A sheet crowded with carboxylates is difficult to cover, because charged groups give up their surrounding water only at a cost. The site on the putative PepSY-like beta-lactamase inhibitor from Christiangramia posed this problem, with a few nonpolar and basic side chains scattered among many aspartates and glutamates.

Target sequence: MKRFIYAGVFALSISVMSCQENNKEEETVPEAVKTAFQKKYPGENDPDWEKDDHGYWESHFKKDGEKYRADFNADGTWVETENDVKKKELPEVILNIIEKDYSEYEITEVEHVQSATKGEFFDVEFKQKGKNKDVMFKPDGTIIK

The starting design was a helical minibinder of 90 residues: MPTVSPEEFLEFMRRLRARTKGESFSYKARKYMFRFAAAKGLSAEALEAALERVRDRLREELGIDEDLYEVLREVARELEEELREAAAAQ

Modelled complex:
């Protein structure tokens, strides 16, 4: 008996035609997001875009030889911008706190973050014996959450 | 009371783990966990409960040992105010 599962092949084909991959919008950056990026970073014409799982758009671009990541809501609202920095680029007050209170840790990464909700801070990732710990510092050395 | 299924939460955690490999785990985890929870209207308590429900699978499938698990729990608790503010703004 031939199964009407082949009519279900149409449903499978419809599923393939309507599958999330065929209807994905990862390649189509919302106009509001592109406009917001251009306004915030004039002269940066060709960021690489990535959509996260929940509708945020992450731009990857280079500015003055440094790699940046700027995140936006789908409606164009800016969320945050990050770039990796070297330890020596940290404000002196933070370097002093690290030497005083975190000298037993190895620094594995430093990110400079501009956040719409938390303002400017530096995220310092520390490592001791395979365990990671990060501490967020305001430029004045205040530790935040 | 919004919740999330273990399967959906595990899928999210798999993607989070992939995105945080070799980077600042706590900050990236905080960033992506907030986005996930806020989009679904989850409270910090619901997020902690979701973590606990799949704790063994996080260890077994994603290599999230007890130390990393406690980082995730701490992150979830720390998001309480932000998630409350996100819900109030809706």
């Amino acid at each position: 008996m031939k199964r009407f599962i082949y009519a279900g092949v149409f449903a499978l084909s419809i599923s393939v035609m309507s599958c999330q991959e065929n209807n994905k919008e990862e390649e189509t950056v919302p106009e509001a997001v592109k406009t917001a990026f251009q306004k915030k970073y004039p002269g940066e014409n060709d960021p690489d875009w990535e959509k996260d799982d929940h509708g945020y758009w992450e731009s990857h671009f280079k500015k003055d030889g440094e790699k940046y990541r700027a995140d936006f809501n789908a409606d164009g609202t800016w969320v945050e911008t990050e770039n990796d920095v070297k330890k020596k680029e940290l404000p002196e007050v933070i370097l002093n706190i690290i030497e005083k209170d975190y000298s037993e840790y190895e620094i594995t990464e430093v990110e400079h973050v501009q956040s719409a909700t938390k303002g400017e801070f530096f995220d310092v990732e520390f490592k001791q014996k395979g365990k990671n710990k990060d501490v967020m510092f305001k430029p004045d050395g205040t530790i935040i959450k | 009371m919004p919740t999330v299924s273990p399967e959906e939460f595990l899928e999210f955690m798999r993607r989070l783990r992939a995105r945080t490999k070799g980077e600042s785990f706590s900050y990236k985890a905080r960033k992506y966990m907030f986005r996930f929870a806020a989009a679904k209207g989850l409270s910090a308590e619901a997020l902690e409960a979701a973590l606990e429900r799949v704790r063994d699978r996080l260890r077994e499938e994603l290599g999230i040992d007890e130390d990393l698990y406690e980082v995730l729990r701490e992150v979830a608790r720390e998001l309480e105010e932000e998630l409350r503010e996100a819900a109030a703004a809706q």

All structures and changes in binding described here were predicted by computation, and none was measured. Each design was compared with the parent sequence, meaning the best one up to that point, and its substitutions were carried forward only where stated.

The first design changed binder Arg15 to Leu and Lys31 to Gly. Arg15, in helix 1, had formed a salt bridge with target Asp53, and Lys31, in helix 2, with target Asp71, Glu80 and Glu82. The design was a poorer predicted binder. It could not be placed reliably on the target, possibly because both substitutions removed complementary charge.

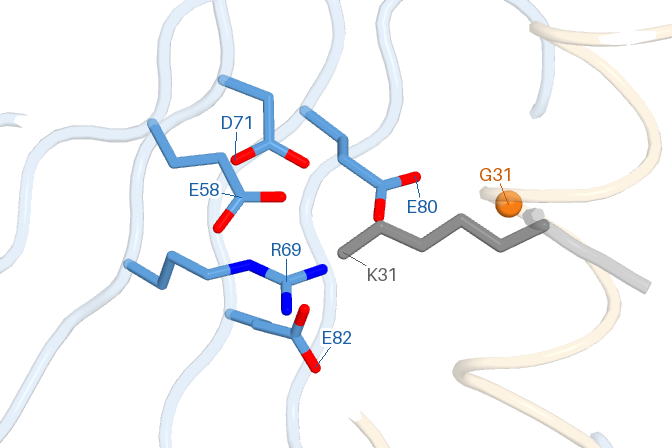
Binder Lys31 to Gly, with the old side chain in gray, the new residue in orange and target Glu58, Arg69, Asp71, Glu80 and Glu82 in blue. These views use one predicted model apiece and draw its polar contacts as dashes; the text follows the consensus of the predictions, so the two can differ.

Arg30 to Asp and Ala39 to Gly both altered binder helix 2, where Arg30 had grazed target Asp134 and Met136, and Ala39 had rested against target His54. The pair was predicted to destabilize the complex. No dependable binding mode emerged; an added acid near target Asp134 or a helix loosened by glycine could have been responsible.

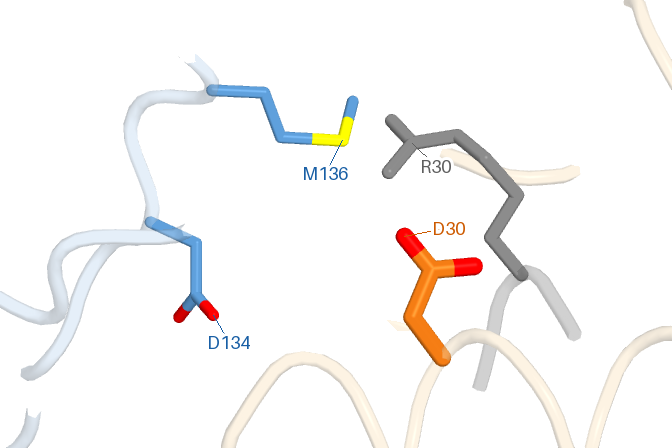
Binder Arg30 to Asp, with target Asp134 and Met136.

Glu23 to Asn replaced a binder loop residue close to the like charge of target Glu111, while Asp67 to Trp replaced a helix 4 residue lying against target Lys131. Predicted binding was essentially unchanged. Trp67 contacted target Lys131 and Asn132, Asn23 brushed the latter, and binder Lys28 gained a salt bridge to target Glu109, all without evident net benefit.

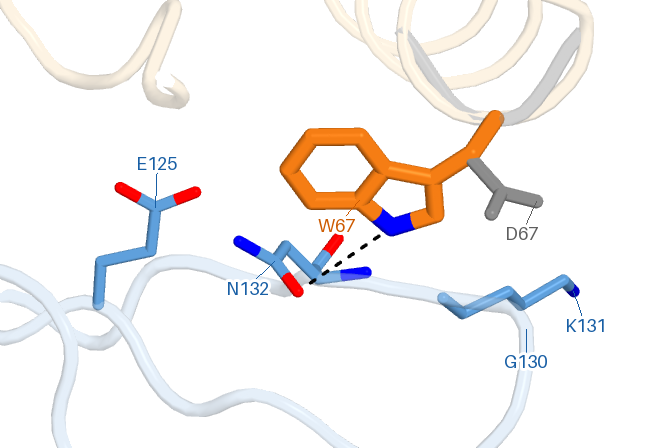
Binder Asp67 to Trp near target Lys131 and Asn132, with the old binder superimposed on the new pose.

Binder Arg15 to Gly was combined with Arg30 to His. The first arginine had paired with target Asp53, and the second had lightly touched target Asp134 and Met136. This was a poorer predicted binder, with no reliable placement. Lost positive charge was a plausible cause, as was weaker helix formation.

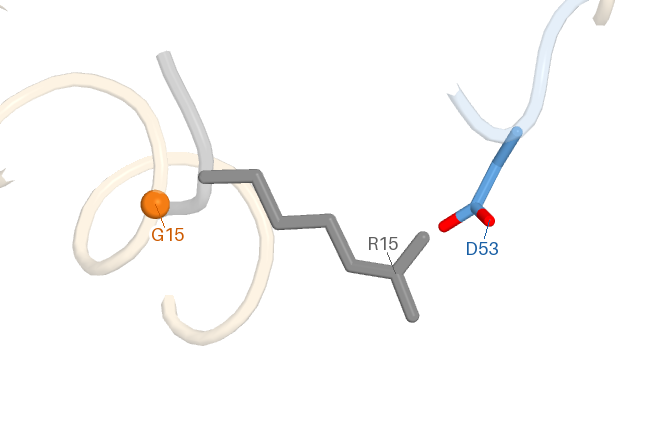
Binder Arg15 to Gly, with target Asp53.

The next design changed binder Tyr27 to Arg and binder Glu82 to Val. Tyr27 had hydrogen-bonded to target Glu80 and lain against target Val113, Phe121, Asp123 and Met136, whereas the glutamate had scarcely reached target Lys118. Together the substitutions were predicted to destabilize the complex. The model gave no trustworthy arrangement, and neither substitution could be blamed individually.

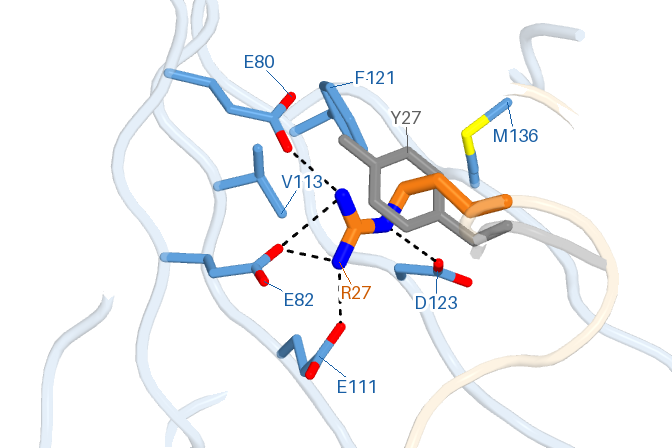
Binder Tyr27 to Arg, with target Glu80, Val113, Phe121, Asp123 and Met136.

Tyr27 to Met replaced the same binder ring, alongside Arg35 to Pro. Arg35 had formed salt bridges with target Asp52, Glu58 and Asp71 and leaned on target Tyr56. The result was a poorer predicted binder whose position was uncertain. Proline could not supply those bridges and probably distorted helix 2, although losing the tyrosine may also have mattered.

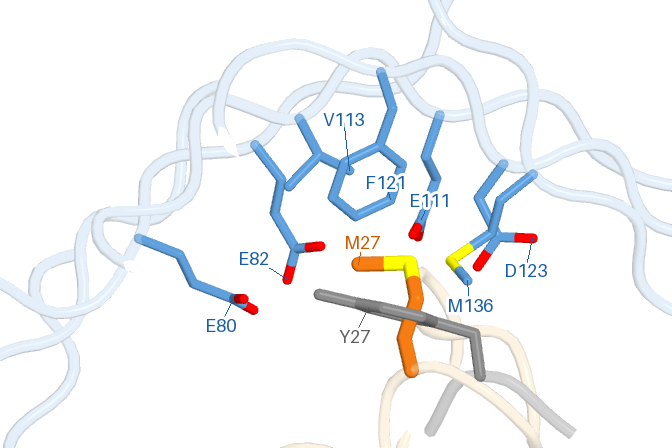
Binder Tyr27 to Met, with target Glu80, Val113, Phe121 and Met136.

Binder Glu23 to Asp shortened the acid near target Glu111, and Lys31 to Met removed the amine paired with target Asp71, Glu80 and Glu82. The predicted stability of the complex stayed about level. Asp23 made no persistent contact, and Met31 settled against target Arg69. The lysine's bridges thus seemed dispensable here, perhaps offset by new packing or reduced repulsion at the loop.

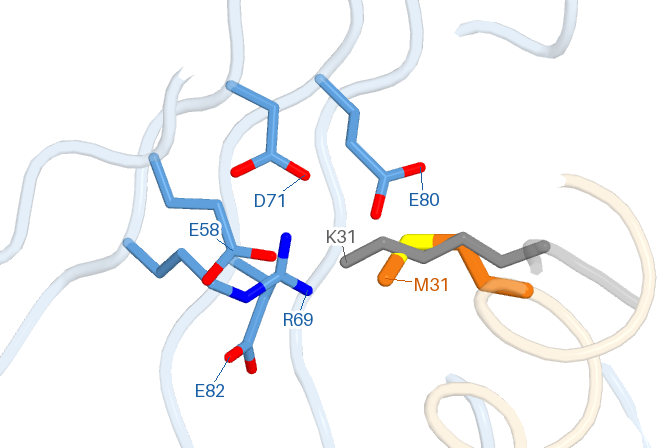
Binder Lys31 to Met, with target Arg69, Asp71, Glu80 and Glu82.

Binder Tyr27 to Arg was then paired with Leu68 to Arg. The tyrosine had covered the patch around target Phe121, while Leu68 had made no lasting target contact. This design was a better predicted binder and became the parent sequence. Arg27 formed salt bridges with target Glu80, Glu82, Glu111 and Asp123 and kept the backbone hydrogen bond to target Asp134. Its broad guanidinium group probably suited this acidic cluster, though Arg68, without a steady contact, may have helped through overall charge. The earlier result with Arg27 evidently depended on which substitution accompanied it.

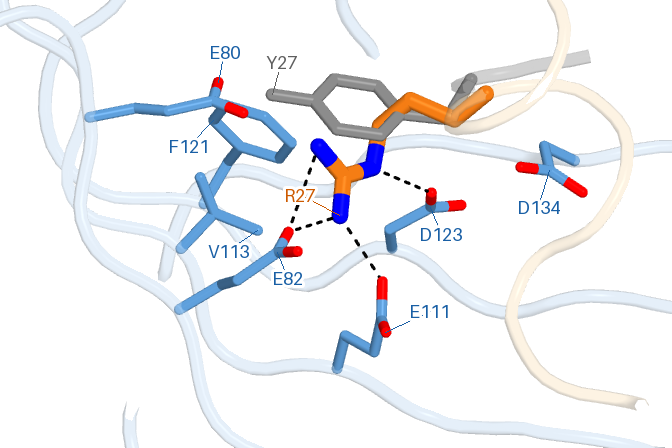
Binder Tyr27 to Arg, with target Glu80, Glu82, Glu111 and Asp123.

Ser24 to Pro and Ser26 to Glu altered the entry to binder helix 2. Both serines had only skimmed the target, including its Glu125 and Asp134. The pair was predicted to stabilize the complex greatly and was carried forward. Pro24 nestled against target Glu109, Val110, Glu111, Asp123 and Glu125, while Glu26 hydrogen-bonded to the backbone of target Asp134 despite their like charges. A stiffer, closer-fitting loop was a likely explanation, but the contributions were not separated.

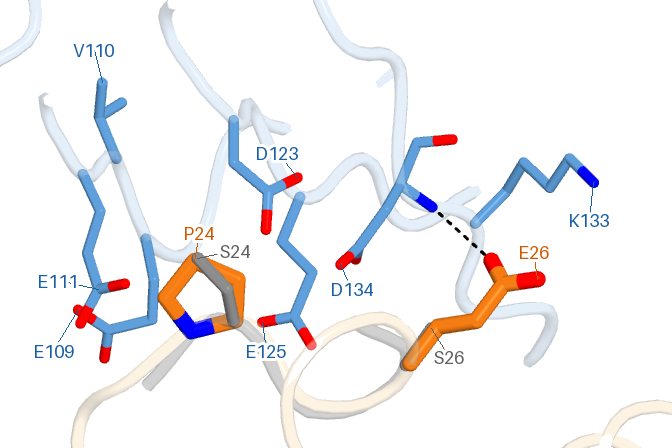
Binder Ser24 to Pro and Ser26 to Glu, with target Glu109, Val110, Glu125 and Asp134.

Binder Gly22 to Trp accompanied Arg35 to Tyr. Gly22 had made glancing contact with target Asp84 and Glu109, and Arg35 had bridged target Asp52, Glu58 and Asp71. A much poorer predicted binder resulted. Trp22 found no steady partner, while Tyr35 touched target Tyr56 and Val79 and hydrogen-bonded to target Asp71. A neutral ring probably could not replace the salt bridges, and the loop may also have needed glycine's flexibility.

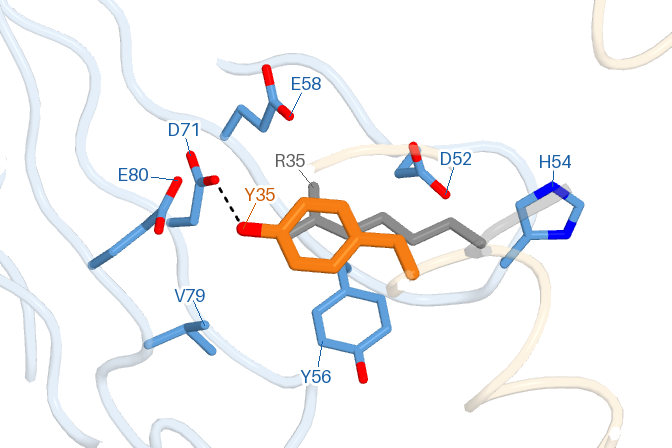
Binder Arg35 to Tyr, with target Asp52, Tyr56, Glu58, Asp71 and Val79.

Another design combined binder Glu11 to Arg, Lys28 to Ala and Lys31 to Arg. Glu11 had lacked a stable contact, Lys28 had paired with target Glu82 and Glu111, and Lys31 with target Glu58, Asp71 and Glu80. The combination was predicted to destabilize the complex substantially. Neither Arg11 nor Ala28 engaged the target, and Arg31 bridged target Glu80 and Glu82 while close to target Arg69. Losing the Lys28 bridges was a likely cost, possibly compounded by the bulkier Arg31.

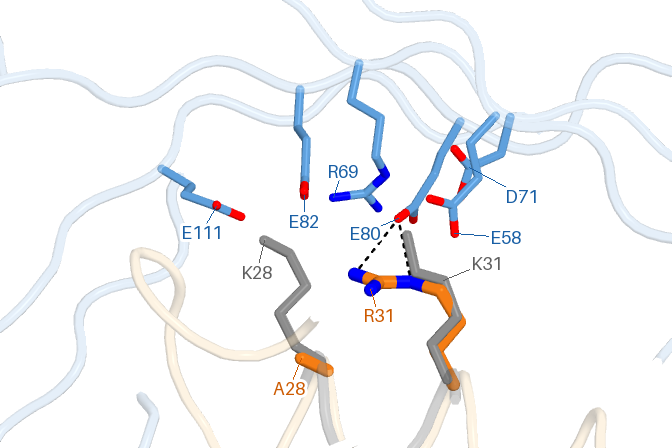
Binder Lys31 to Arg and Lys28 to Ala, with target Arg69, Glu80, Glu82 and Glu111.

Binder Phe25 to Ile was tested with Arg68 to Asp. The Phe25 backbone had hydrogen-bonded to target Glu125, and Arg68 had just reached target Glu125 and Asn132. The design was a far poorer predicted binder, with no well-defined pose. Asp68 may have been repelled by the acidic surface, or the branched isoleucine may have disturbed the start of helix 2.

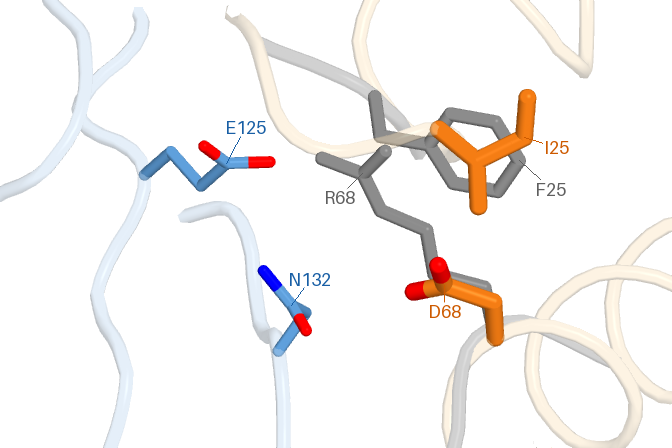
Binder Phe25 to Ile and Arg68 to Asp near target Glu125 and Asn132, with the variant superimposed on the parent's pose.

Glu26 to Asn, Tyr32 to Asp and Ala39 to Asn all fell in binder helix 2. Glu26 had bonded to the backbone of target Asp134, Tyr32 had contacted target Asp52 and hydrogen-bonded to target Glu58, and Ala39 had abutted target His54. The set was predicted to destabilize the complex markedly. The binder shifted, both asparagines made only marginal contact, and binder Arg19 traded target Glu50 and Asp52 for Asp53. Repulsion between binder Asp32 and nearby target Asp52 plausibly added to these losses.

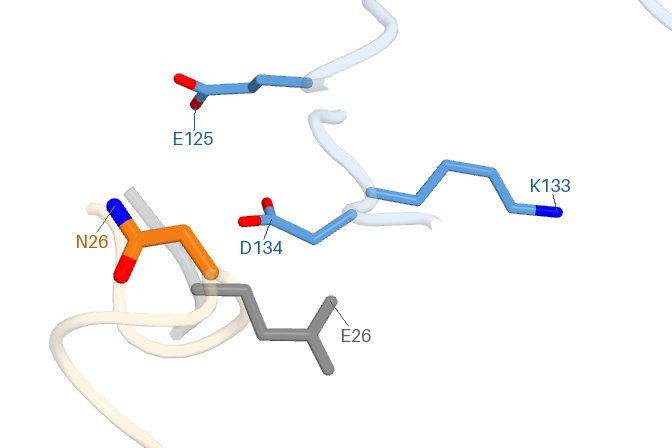
Binder Glu26 to Asn, with target Glu125, Lys133 and Asp134.

Binder Arg17 to Leu, Arg57 to Glu and Val71 to Gln were introduced together. Neither arginine had consistently touched the target, and Val71, in helix 4, had only brushed target Asn132. This was a better predicted binder, and all three substitutions entered the parent sequence. Gln71 hydrogen-bonded to both the backbone and side chain of target Asn132. Its longer, polar side chain offered the most direct explanation, although the other substitutions could have acted through the fold.

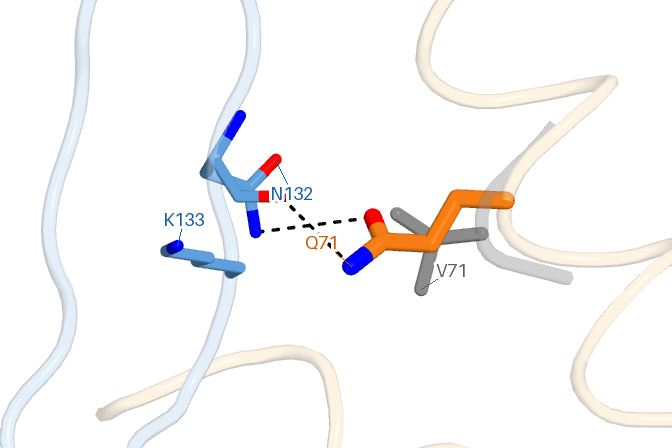
Binder Val71 to Gln, with target Asn132 and Lys133.

Binder Arg27 to His was coupled with Asp67 to Gln. Arg27 had engaged both the acidic cluster and target Val113, Phe121 and Met136, while Asp67 had rested on target Lys131. The substitutions were predicted to destabilize the complex strongly. Gln67 preserved its contact, and His27 touched target Phe121 and hydrogen-bonded to target Glu80 but formed no salt bridges. Histidine probably lacked the necessary reach and charge.

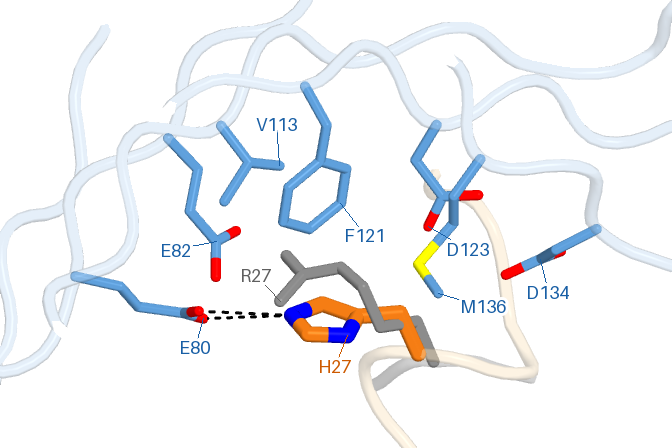
Binder Arg27 to His, with target Glu80, Glu82, Phe121 and Asp123.

A further design carried binder Glu23 to Ser, Pro24 to Phe and Leu62 to Phe. Glu23 had by then paired with target Arg69, Pro24 had fitted against the strands around target Val110, and Leu62 had no regular target contact. It was a much poorer predicted binder. Ser23 hydrogen-bonded to target Glu109, Phe24 covered much the same surface as proline, and Phe62 remained unengaged. However, binder Phe25 lost its hydrogen bond to target Glu125, and binder Glu26 its bond to the backbone of target Asp134, suggesting a less well-seated loop.

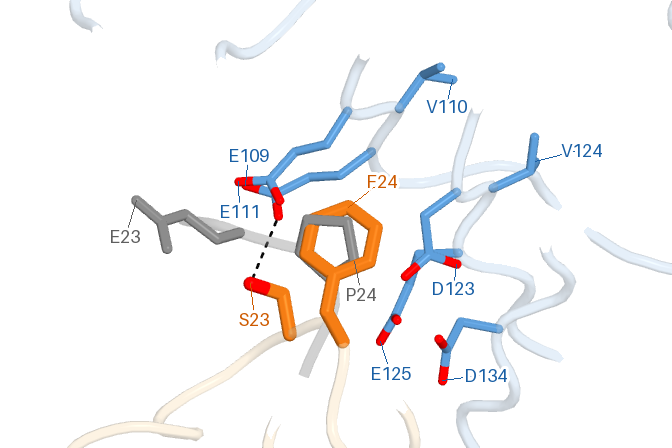
Binder Pro24 to Phe and Glu23 to Ser, with target Glu109, Val110, Glu125 and Asp134.

Binder Phe25 to Tyr was combined with Lys31 to Arg. The Phe25 backbone had bonded to target Glu125, and Lys31 had paired with target Asp71 and Glu80. These substitutions were predicted to destabilize the complex considerably. Arg31 kept those bridges and added target Glu82, but the binder shifted and Tyr25 merely grazed target Asn132. Binder Arg19 and Glu23 lost their bridges to target Asp52 and Arg69, respectively, so losses elsewhere apparently outweighed the local gain.

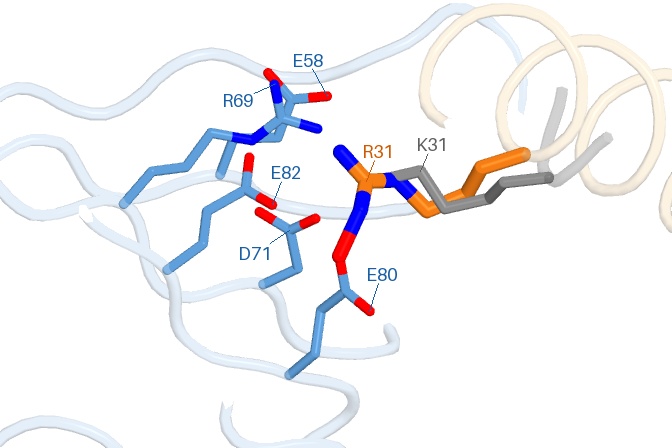
Binder Lys31 to Arg, with target Arg69, Asp71, Glu80 and Glu82.

The best design overall was a far better predicted binder than the start and had a confidently modelled interface. It contained Arg17 to Leu, Ser24 to Pro, Ser26 to Glu, Tyr27 to Arg, Arg57 to Glu, Leu68 to Arg and Val71 to Gln.

Final sequence: MPTVSPEEFLEFMRRLLARTKGEPFERKARKYMFRFAAAKGLSAEALEAALERVRDELREELGIDEDRYEQLREVARELEEELREAAAAQ

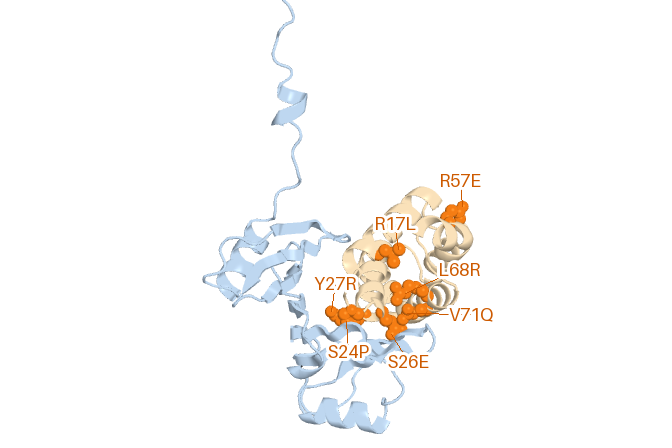
The final complex, with the target in pale blue, the binder in pale orange and side chains that differ from the start as orange spheres.

Overall, the predictions favored a helix presenting long, basic side chains to the acidic sheet. Binder Arg27 occupied the cluster around target Glu111 and Asp123, with binder Lys28 alongside, and binder Arg35 met target Asp52, Glu58 and Asp71. Binder Arg15 and Arg19 extended this pairing, while binder Tyr32 and the small Ala39 fitted against target Glu58 and His54, respectively. The favored binder also had a snug segment of Pro24, Phe25 and Glu26, and polar Arg68 and Gln71 reaching target Asn132. Binder position 31 accommodated lysine or, in one context, methionine, whereas both designs with arginine there fared badly. Although substitutions were always tested in combination, the predictions argued against removing the other interfacial bases, adding acids at binder positions 30, 32 or 68, placing glycine or proline within the contacting helices, and putting bulky rings in the loop.